The target is an ABC transporter substrate-binding protein from Paenibacillaceae.

Target sequence: MAWGGDPDVIHTLRTMGDIMNRKTEAEAWISEFEKKLQRIRDQIDVRIEPGTTALTFVYYDKEMLIGGEGGTLGKLIYQDYGFRMPDQLKQYADGGTALSLEAFIANPADYYFTQMTDDEMAELTELFKDPLYSTLPAVKNNRIINVSRQKWNYGPYRVDEAVDELIAQMNKLQ

Starting nanobody (VHH) binder, numbered sequentially along the chain: QVQLVETGGGLVQPGGSLRLSCTASGFRLPMGVVTWYRQAPGKQRELVAVIDPYGGDTNYTDSVRGRFTISRDNTKNMVYLQMNSLKPEDTAVYYCNVGDRDSWGQGTQVTVSS

The predicted pose of the binder on its target:
């Protein structure tokens, strides 16, 4: 079995389709979602300066859980939009690893992309008021882009909306 | 690299209960879809139960629904499979896995025998 990123919406849908004995429905929906992703990739008009960095993460239970480059969000951010992970954090490209708060502060990115609930975003917002965080480029410049993980993981209509919401937020950066 | 460890298997009489545990190094299980599989001798590995990231929805194959419960303890980086009302056909090696990763533990043997 080949290496795959986590979290991956398509893998999740396949797993759920298999266990619920709805493989044909799941594959049909995955096919339509992949066509949507391709149309979005063809329409990306946002210009990201070469070398601009981003980090995808979830702040959960006082840890920064790194999303990596291999999931659905990671592929959109790093492959389609062309952001780069900070060089010192490339060892975490596989995703699923906790980054200490010290390492997070020491290795800033120009953008943060998160998949947090409203309550978790409120916690992160409070953390980021501390001077240790408020001076980080993404925090200072208001470049924290969140789409709730409940949309990414909970059924075909919700993940479809999550991608639309991300694209809409990206288009506003111009 | 992700390394998975399954524990809690054993020999039990029909109608008995066992609780399996899954932990990982190299991966924070809250971020992943965690799946229990089982494989009986001479058979293909089959899905048993799944839990979505961060403690959301669960689902089960029909043969275990109502008898098995998957759960997680995110602070301990653990996922569990509580197996009740065990039957001889539940005899298998049980494995956990996270996402679509090609990294499997040794599994834990469950034997249900009268």
């Amino acid at each position: 079995m080949a290496w795959g990123g986590d979290p991956d919406v398509i893998h999740t849908l396949r797993t759920m389709g298999d266990i619920m004995n709805r493989k044909t429905e799941a594959e049909a929906w995955i096919s339509e979602f992949e066509k949507k992703l391709q149309r979005i990739r063809d329409q990306i008009d946002v210009r990201i300066e070469p070398g601009t960095t981003a980090l995808t993460f979830v702040y959960y239970d006082k840890e920064m859980l790194i999303g990596g480059e291999g999931g659905t969000l990671g592929k959109l951010i790093y492959q389609d939009y062309g952001f780069r992970m900070p060089d010192q954090l490339k060892q975490y490209a596989d995703g699923g690893t906790a980054l200490s708060l010290e390492a997070f502060i020491a290795n800033p990115a120009d953008y943060y992309f998160t998949q947090m609930t409203d309550d978790e975003m409120a916690e992160l917002t409070e953390l980021f008021k501390d001077p240790l965080y408020s001076t980080l480029p993404a925090v200072k410049n208001n470049r924290i882009i969140n789409v709730s993980r409940q949309k990414w993981n909970y059924g075909p209509y919700r993940v479809d909306e999550a991608v639309d919401e991300l694209i809409a937020q990206m288009n506003k950066l111009q | 690299q992700v390394q998975l460890v399954e524990t809690g298997g054993g020999l039990v009489q029909p109608g008995g209960s066992l609780r399996l545990s899954c932990t990982a190094s190299g991966f924070r299980l809250p971020m992943g879809v965690v799946t229990w599989y089982r494989q009986a001798p001479g058979k293909q590995r089959e899905l048993v139960a799944v839990i979505d990231p961060y403690g959301g929805d669960t689902n089960y194959t029909d043969s275990v629904r109502g008898r098995f419960t998957i759960s997680r303890d995110n602070t301990k980086n653990m996922v569990y499979l509580q197996m009740n009302s065990l039957k001889p056909e539940d005899t298998a090696v049980y494995y956990c896995n996270v996402g679509d990763r090609d990294s499997w533990g040794q599994g834990t043997q469950v034997t249900v025998s009268s």

All structures and outcomes here are computed predictions that have not been tested experimentally.

## Round 1

Arg28Ile and Pro30Phe, in the binder's CDR1, are scored against the starting design, the initial reference. The predicted verdict is a large loss. Arg28 forms a salt bridge with target Glu63 and packs against target Leu65 and Gly96 to Ala98, while Pro30 rests on target Tyr60. The variant cannot be placed reliably on the target. Losing the charge or crowding position 30 could each be responsible.

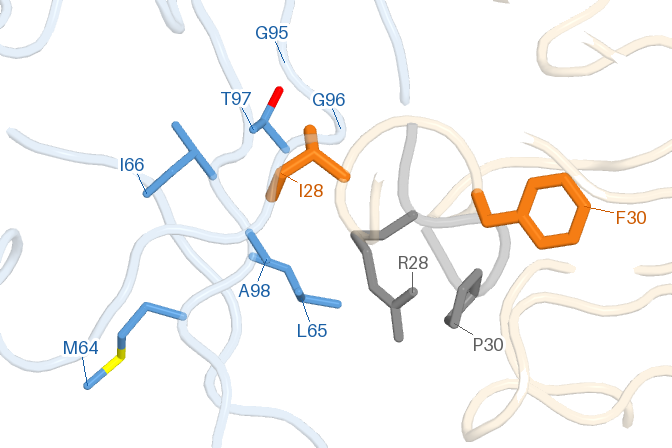
Arg28Ile and Pro30Phe laid onto the reference pose, with old side chains gray, new ones orange and target residues, including Leu65 and Gly96, blue. These views use one predicted model apiece and draw its polar contacts as dashes; a bond that most other predictions lack is treated as absent in the text.

## Round 2

As a variant of the reference, Val98Thr in CDR3 is predicted to be a far weaker binder. Val98 only grazes target Asp6, so its contacts do not explain why the variant lacks a dependable pose. Threonine is similar in size but polar, and may disturb the binder's own loop packing.

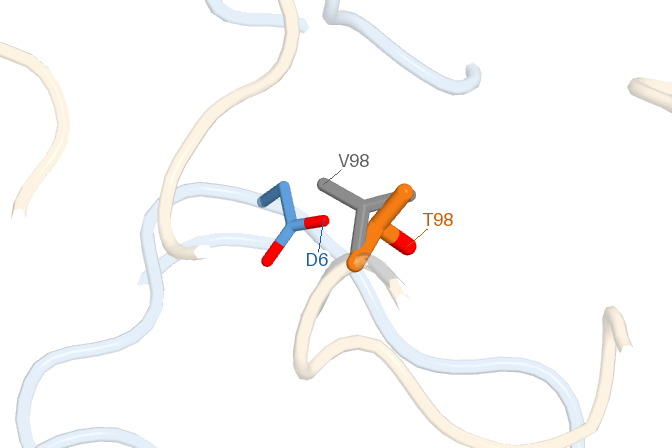
Val98Thr laid onto the reference pose beside target Asp6.

## Round 3

In the mutant carrying Phe27Gln in CDR1 and Tyr54Lys in CDR2, predicted target binding is greatly diminished. Phe27 lies against target Asp6 and Gly96, and Tyr54 against target Val58, Tyr60 and Arg149. With both rings replaced by flexible polar chains, no convincing complex emerges. Target Arg149 might also repel the lysine, but the swaps cannot be judged separately.

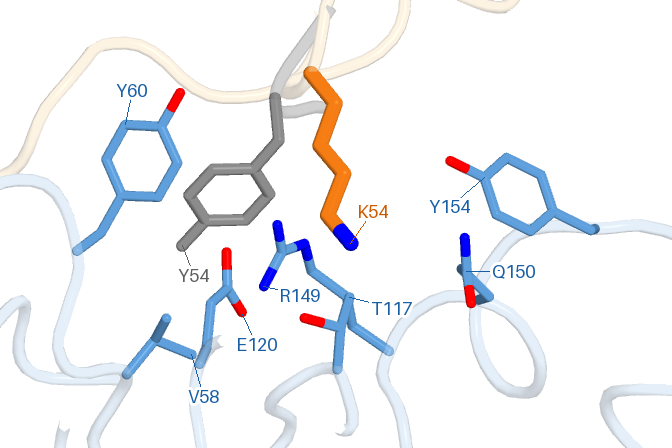
Tyr54Lys superimposed on the reference pose near target Val58, Tyr60 and Arg149.

## Round 4

Phe27Leu is scored alone, and the computed verdict is a large loss. The variant has no reliable pose in which leucine could be seen taking over the ring's contacts with target Asp6 and Gly96. Hydrophobicity alone appears insufficient at this position of the starting design.

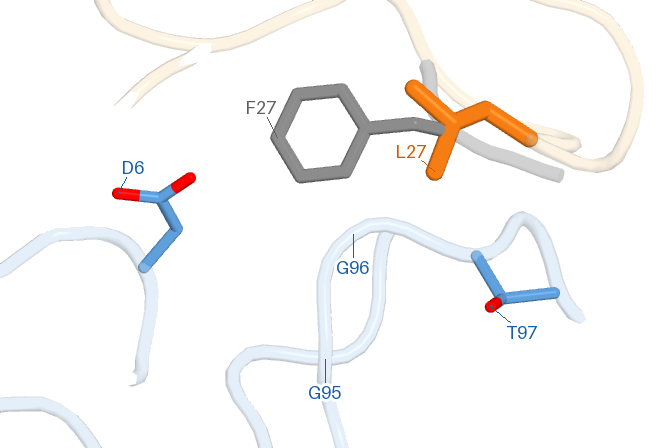
Phe27Leu laid onto the reference pose near target Asp6 and Gly96.

## Round 5

The Phe27Arg variant is expected to be a much weaker binder than the reference. Arginine could in principle pair with target Asp6, which the phenylalanine touches, yet no trustworthy placement results. A nearby opposite charge does not guarantee a salt bridge. The starting design remains the reference.

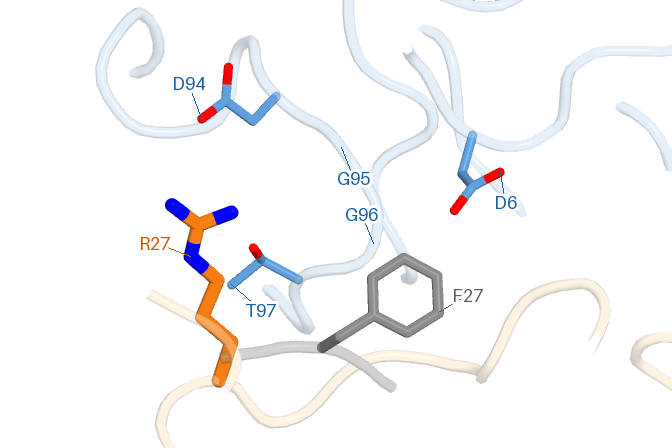
Phe27Arg superimposed on the reference pose near target Asp6, Asp94 and Gly96.

## Round 6

With Pro30Val in CDR1 and Asp52Glu in CDR2, the mutant's predicted binding is enhanced. Val30 keeps proline's contact with target Tyr60. Asp52 only brushes target Met16, and the longer Glu52 also reaches lightly to target Asn153 and Tyr154. Some contacts disappear, including the hydrogen bond from binder Asn74 to target Tyr60, so the interface offers no clear explanation. A less constrained CDR1 or the extra reach may help. Both swaps enter the reference.

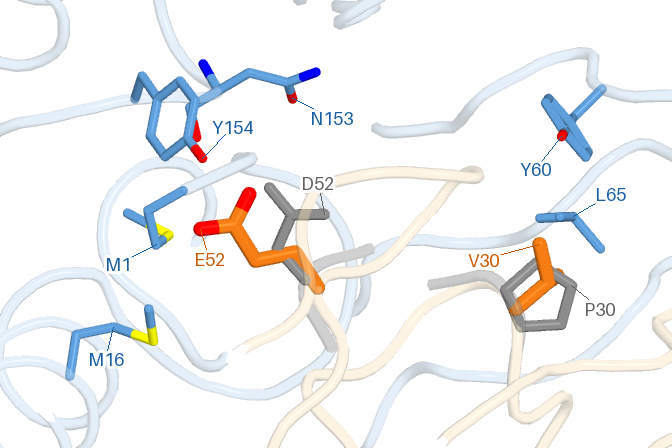
Pro30Val and Asp52Glu with target Met16, Tyr60, Asn153 and Tyr154.

## Round 7

Scoring Tyr54Phe with the CDR3 swap Gly99Glu gives a neutral predicted verdict. Phe54 retains the packing against target Val58, Tyr60 and Arg149 and adds Leu65, suggesting that the hydroxyl is dispensable. Glu99 keeps the backbone hydrogen bond to target His11 and gains packing there, along with a hydrogen bond to target Thr15. The cost of partly burying a charge may offset these additions. Neither swap is kept.

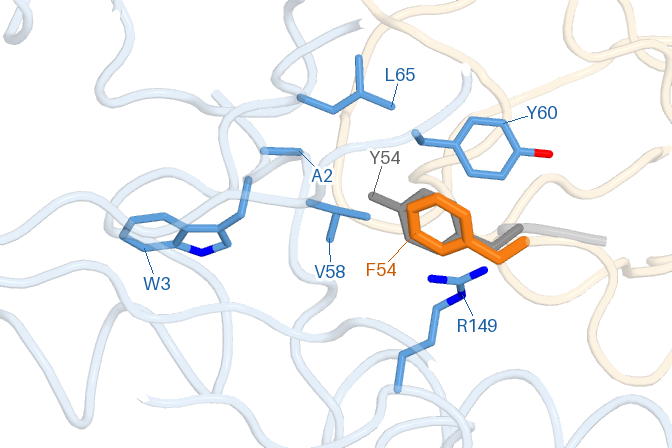
Tyr54Phe with target Val58, Tyr60, Leu65 and Arg149.

## Round 8

As a variant of the reference, Val33Leu in CDR1 with Gly99Asn is predicted to be a stronger binder. Val33 touches target Thr12, whereas the longer Leu33 spans target Pro7, Thr12 and Thr15. Asn99 trades the backbone hydrogen bond to target His11 for bonds to the backbone of target Gly4 and Gly5, and packs against Pro7. An amide suits such a glycine-rich loop, which offers mostly peptide groups. Binder Phe27 and Arg101 also gain contacts with that loop. The credit belongs to the pair, and both are carried forward.

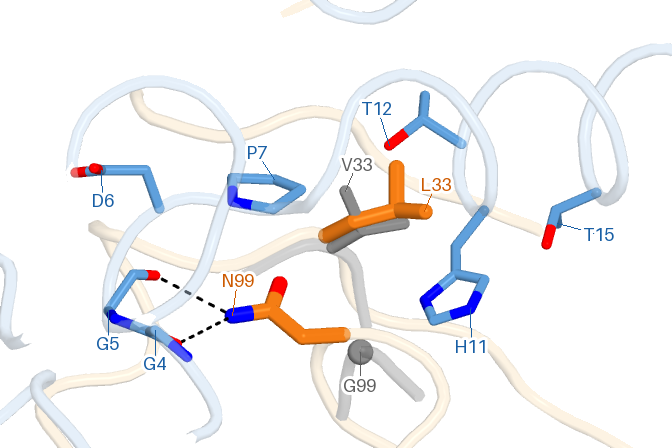
Val33Leu and Gly99Asn with target Gly4, Gly5, Pro7, Thr12 and Thr15.

## Round 9

In the CDR2 mutant Tyr54Val with Asp57Tyr, modelled binding is sharply diminished. Val54 still meets target Tyr60 and Arg149 but no longer reaches Val58. Asp57 has no stable target contact, and Tyr57 merely skims target Met16. Binder Leu33, Asn99 and Arg101 each lose some hold on the target's N-terminal loop. The missing ring at 54 is a plausible cause, though it is not isolated here.

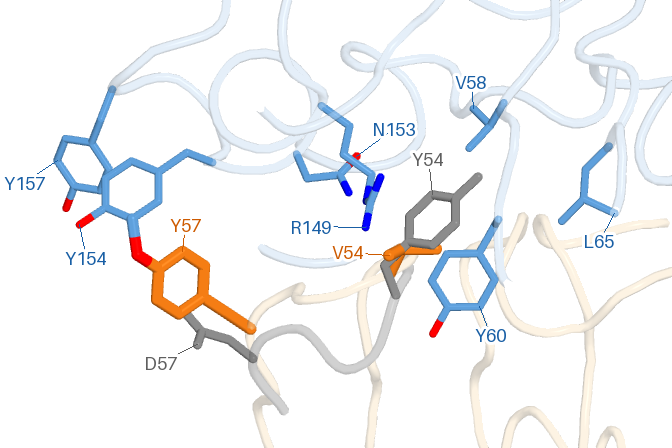
Tyr54Val and Asp57Tyr with target Val58, Tyr60 and Arg149.

## Round 10

Glu52Tyr and Tyr54Trp are scored together, and the computed verdict is neutral. Glu52 lies against target Tyr154 in the current reference, and Tyr52 adds target Thr12 and Met16. Trp54 keeps the same partners as tyrosine, consistent with a site that accepts different aromatic rings. Binder Leu33 loses target Thr15, which may cancel the added packing. The reference is unchanged.

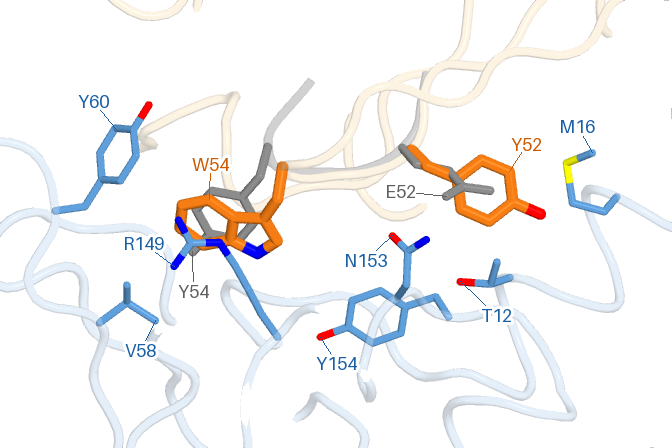
Glu52Tyr and Tyr54Trp with target Thr12, Met16, Val58, Tyr60, Arg149 and Tyr154.

## Round 11

The variant with Phe27Asn and Glu52Phe is predicted to bind about as well as the reference. Asn27 gives up the ring's packing against target Gly5 and Gly95, but stays on target Gly96 and hydrogen bonds to the Gly95 backbone. Phe52 exchanges target Tyr154 for Thr12 and Met16. Phe27 is thus replaceable in this setting, perhaps because the new bond, the new ring or the earlier swaps compensate. Neither swap is adopted.

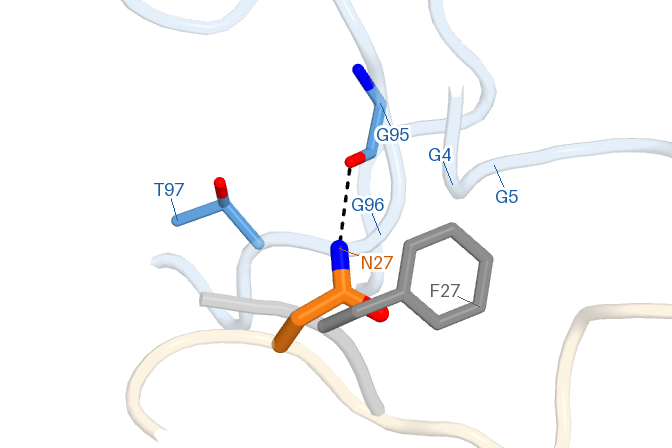
Phe27Asn with target Gly5, Gly95 and Gly96.

## Round 12

For mutant Tyr54Asp, predicted target binding is greatly diminished. Aspartate forms a salt bridge with target Arg149 but forfeits the ring's packing against target Val58, Tyr60 and Arg149. Binder Leu33 and Asn99 also lose contacts with target Pro7 and Gly5, respectively. This lone swap suggests that covering the largely nonpolar patch matters more than pairing with its charge.

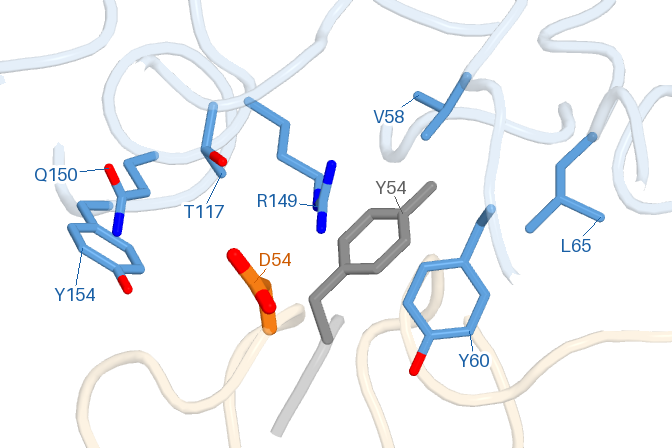
Tyr54Asp with target Val58, Tyr60 and Arg149.

## Round 13

Asp100Gly in CDR3 is scored, and the predicted verdict is a gain. Asp100 makes only glancing contact with target Trp3, His11 and Thr15, whereas Gly100 hydrogen bonds through its backbone to His11. Binder Glu52 also settles against target Met16, while Phe27 loses target Gly95. Glycine may help by removing a poorly paired charge and letting the backbone approach the helix. The swap joins the reference.

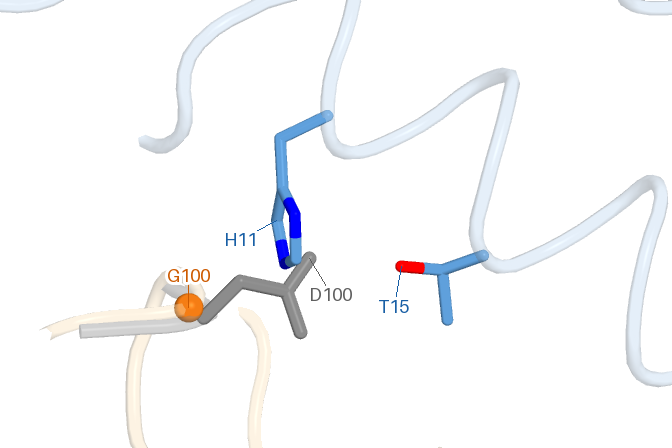
Asp100Gly with target His11 and Thr15.

## Round 14

As a variant of the reference, Gly26Trp in CDR1 with Arg101Gly in CDR3 is expected to be a weaker binder. Gly26 scarcely meets the target, while Trp26 packs against target Trp3 and Gly96. Gly101, however, loses arginine's hydrogen bonds to the backbone of target Gly4 and Asp94 and most of its contact with Trp3. The new packing may not repay those losses, and the pair is dropped.

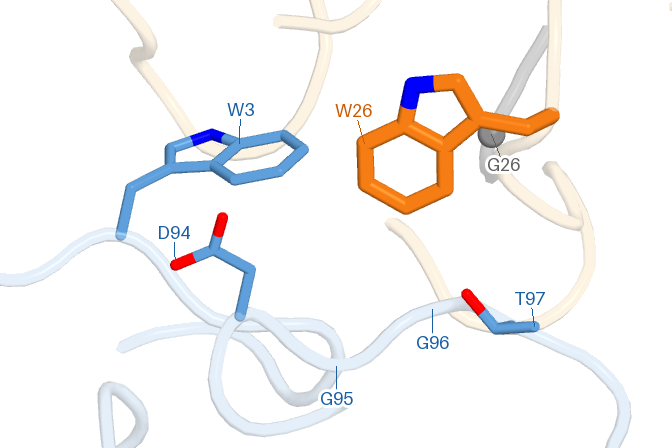
Gly26Trp with target Trp3 and Asp94 to Thr97.

## Round 15

In the CDR2 mutant Pro53Ile, computed binding is severely diminished. Pro53 sits against target Pro7, whereas Ile53 finds no lasting contact and the binder shifts. Binder Arg28 loses its backbone hydrogen bond with target Gly96, and Met31 leaves target Leu65, although new contacts form elsewhere. Proline's rigidity probably holds CDR2 in a shape that supports the wider interface.

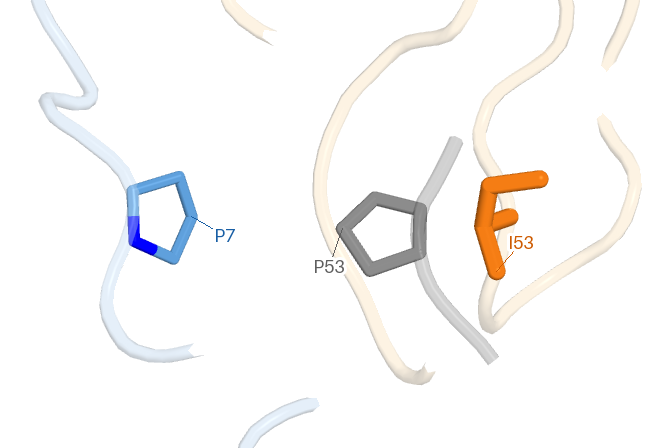
Pro53Ile beside target Pro7.

## Round 16

Asn99Val is scored, and the predicted verdict is a loss. Valine packs against target His11 and Thr15, but its side chain cannot replace the hydrogen bonds to target Gly4 and Gly5. Binder Phe27 and Leu33 also lose contact with that loop, supporting the inference that Asn99 helps secure it. The reference keeps asparagine.

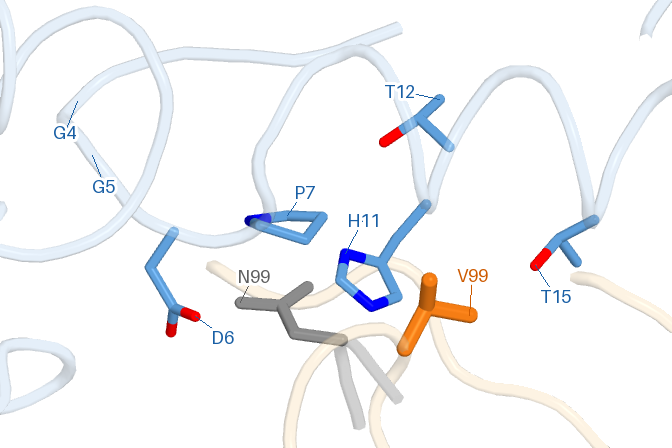
Asn99Val with target Gly4, Gly5, Pro7, His11 and Thr15.

## Resulting design

The best design carries Pro30Val, Val33Leu, Asp52Glu, Gly99Asn and Asp100Gly. It is predicted to bind far better than the starting design, with a confidently modelled interface.

Final sequence: QVQLVETGGGLVQPGGSLRLSCTASGFRLVMGLVTWYRQAPGKQRELVAVIEPYGGDTNYTDSVRGRFTISRDNTKNMVYLQMNSLKPEDTAVYYCNVNGRDSWGQGTQVTVSS

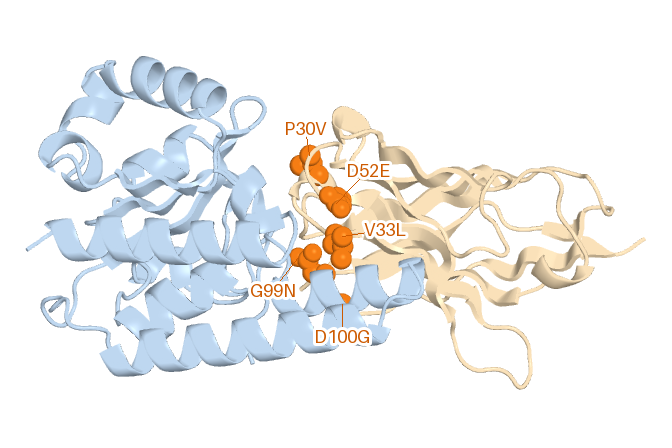
The whole final complex, with the target pale blue, the binder pale orange and side chains that differ from the start as orange spheres.

In CDR3, the predictions favor hydrogen bonding: Asn99 and Arg101 to the backbone of the target's loops, and the backbone of Gly100 to target His11. Along the target helix from Thr12 to Ile19, the favored design presents aliphatic Leu33, Leu47 and Val50. In CDR1, it places Phe27 against target Gly5 and Gly96, positively charged Arg28 at target Glu63, and nonpolar Val30 and Met31 at target Tyr60 and Leu65. In CDR2, the predictions favor proline at 53 and an aromatic ring at 54 over target Val58, Tyr60 and Arg149, while position 52 accommodates glutamate or, in the pairs tried, a ring.

They disfavor nonaromatic residues at binder position 54, isoleucine at 53, valine at 99 and, at least in the starting design, threonine at 98 and leucine or arginine at 27. Trading the established ring packing at 54 or the CDR3 hydrogen bonds for a new salt bridge or extra nonpolar contact is expected to weaken binding.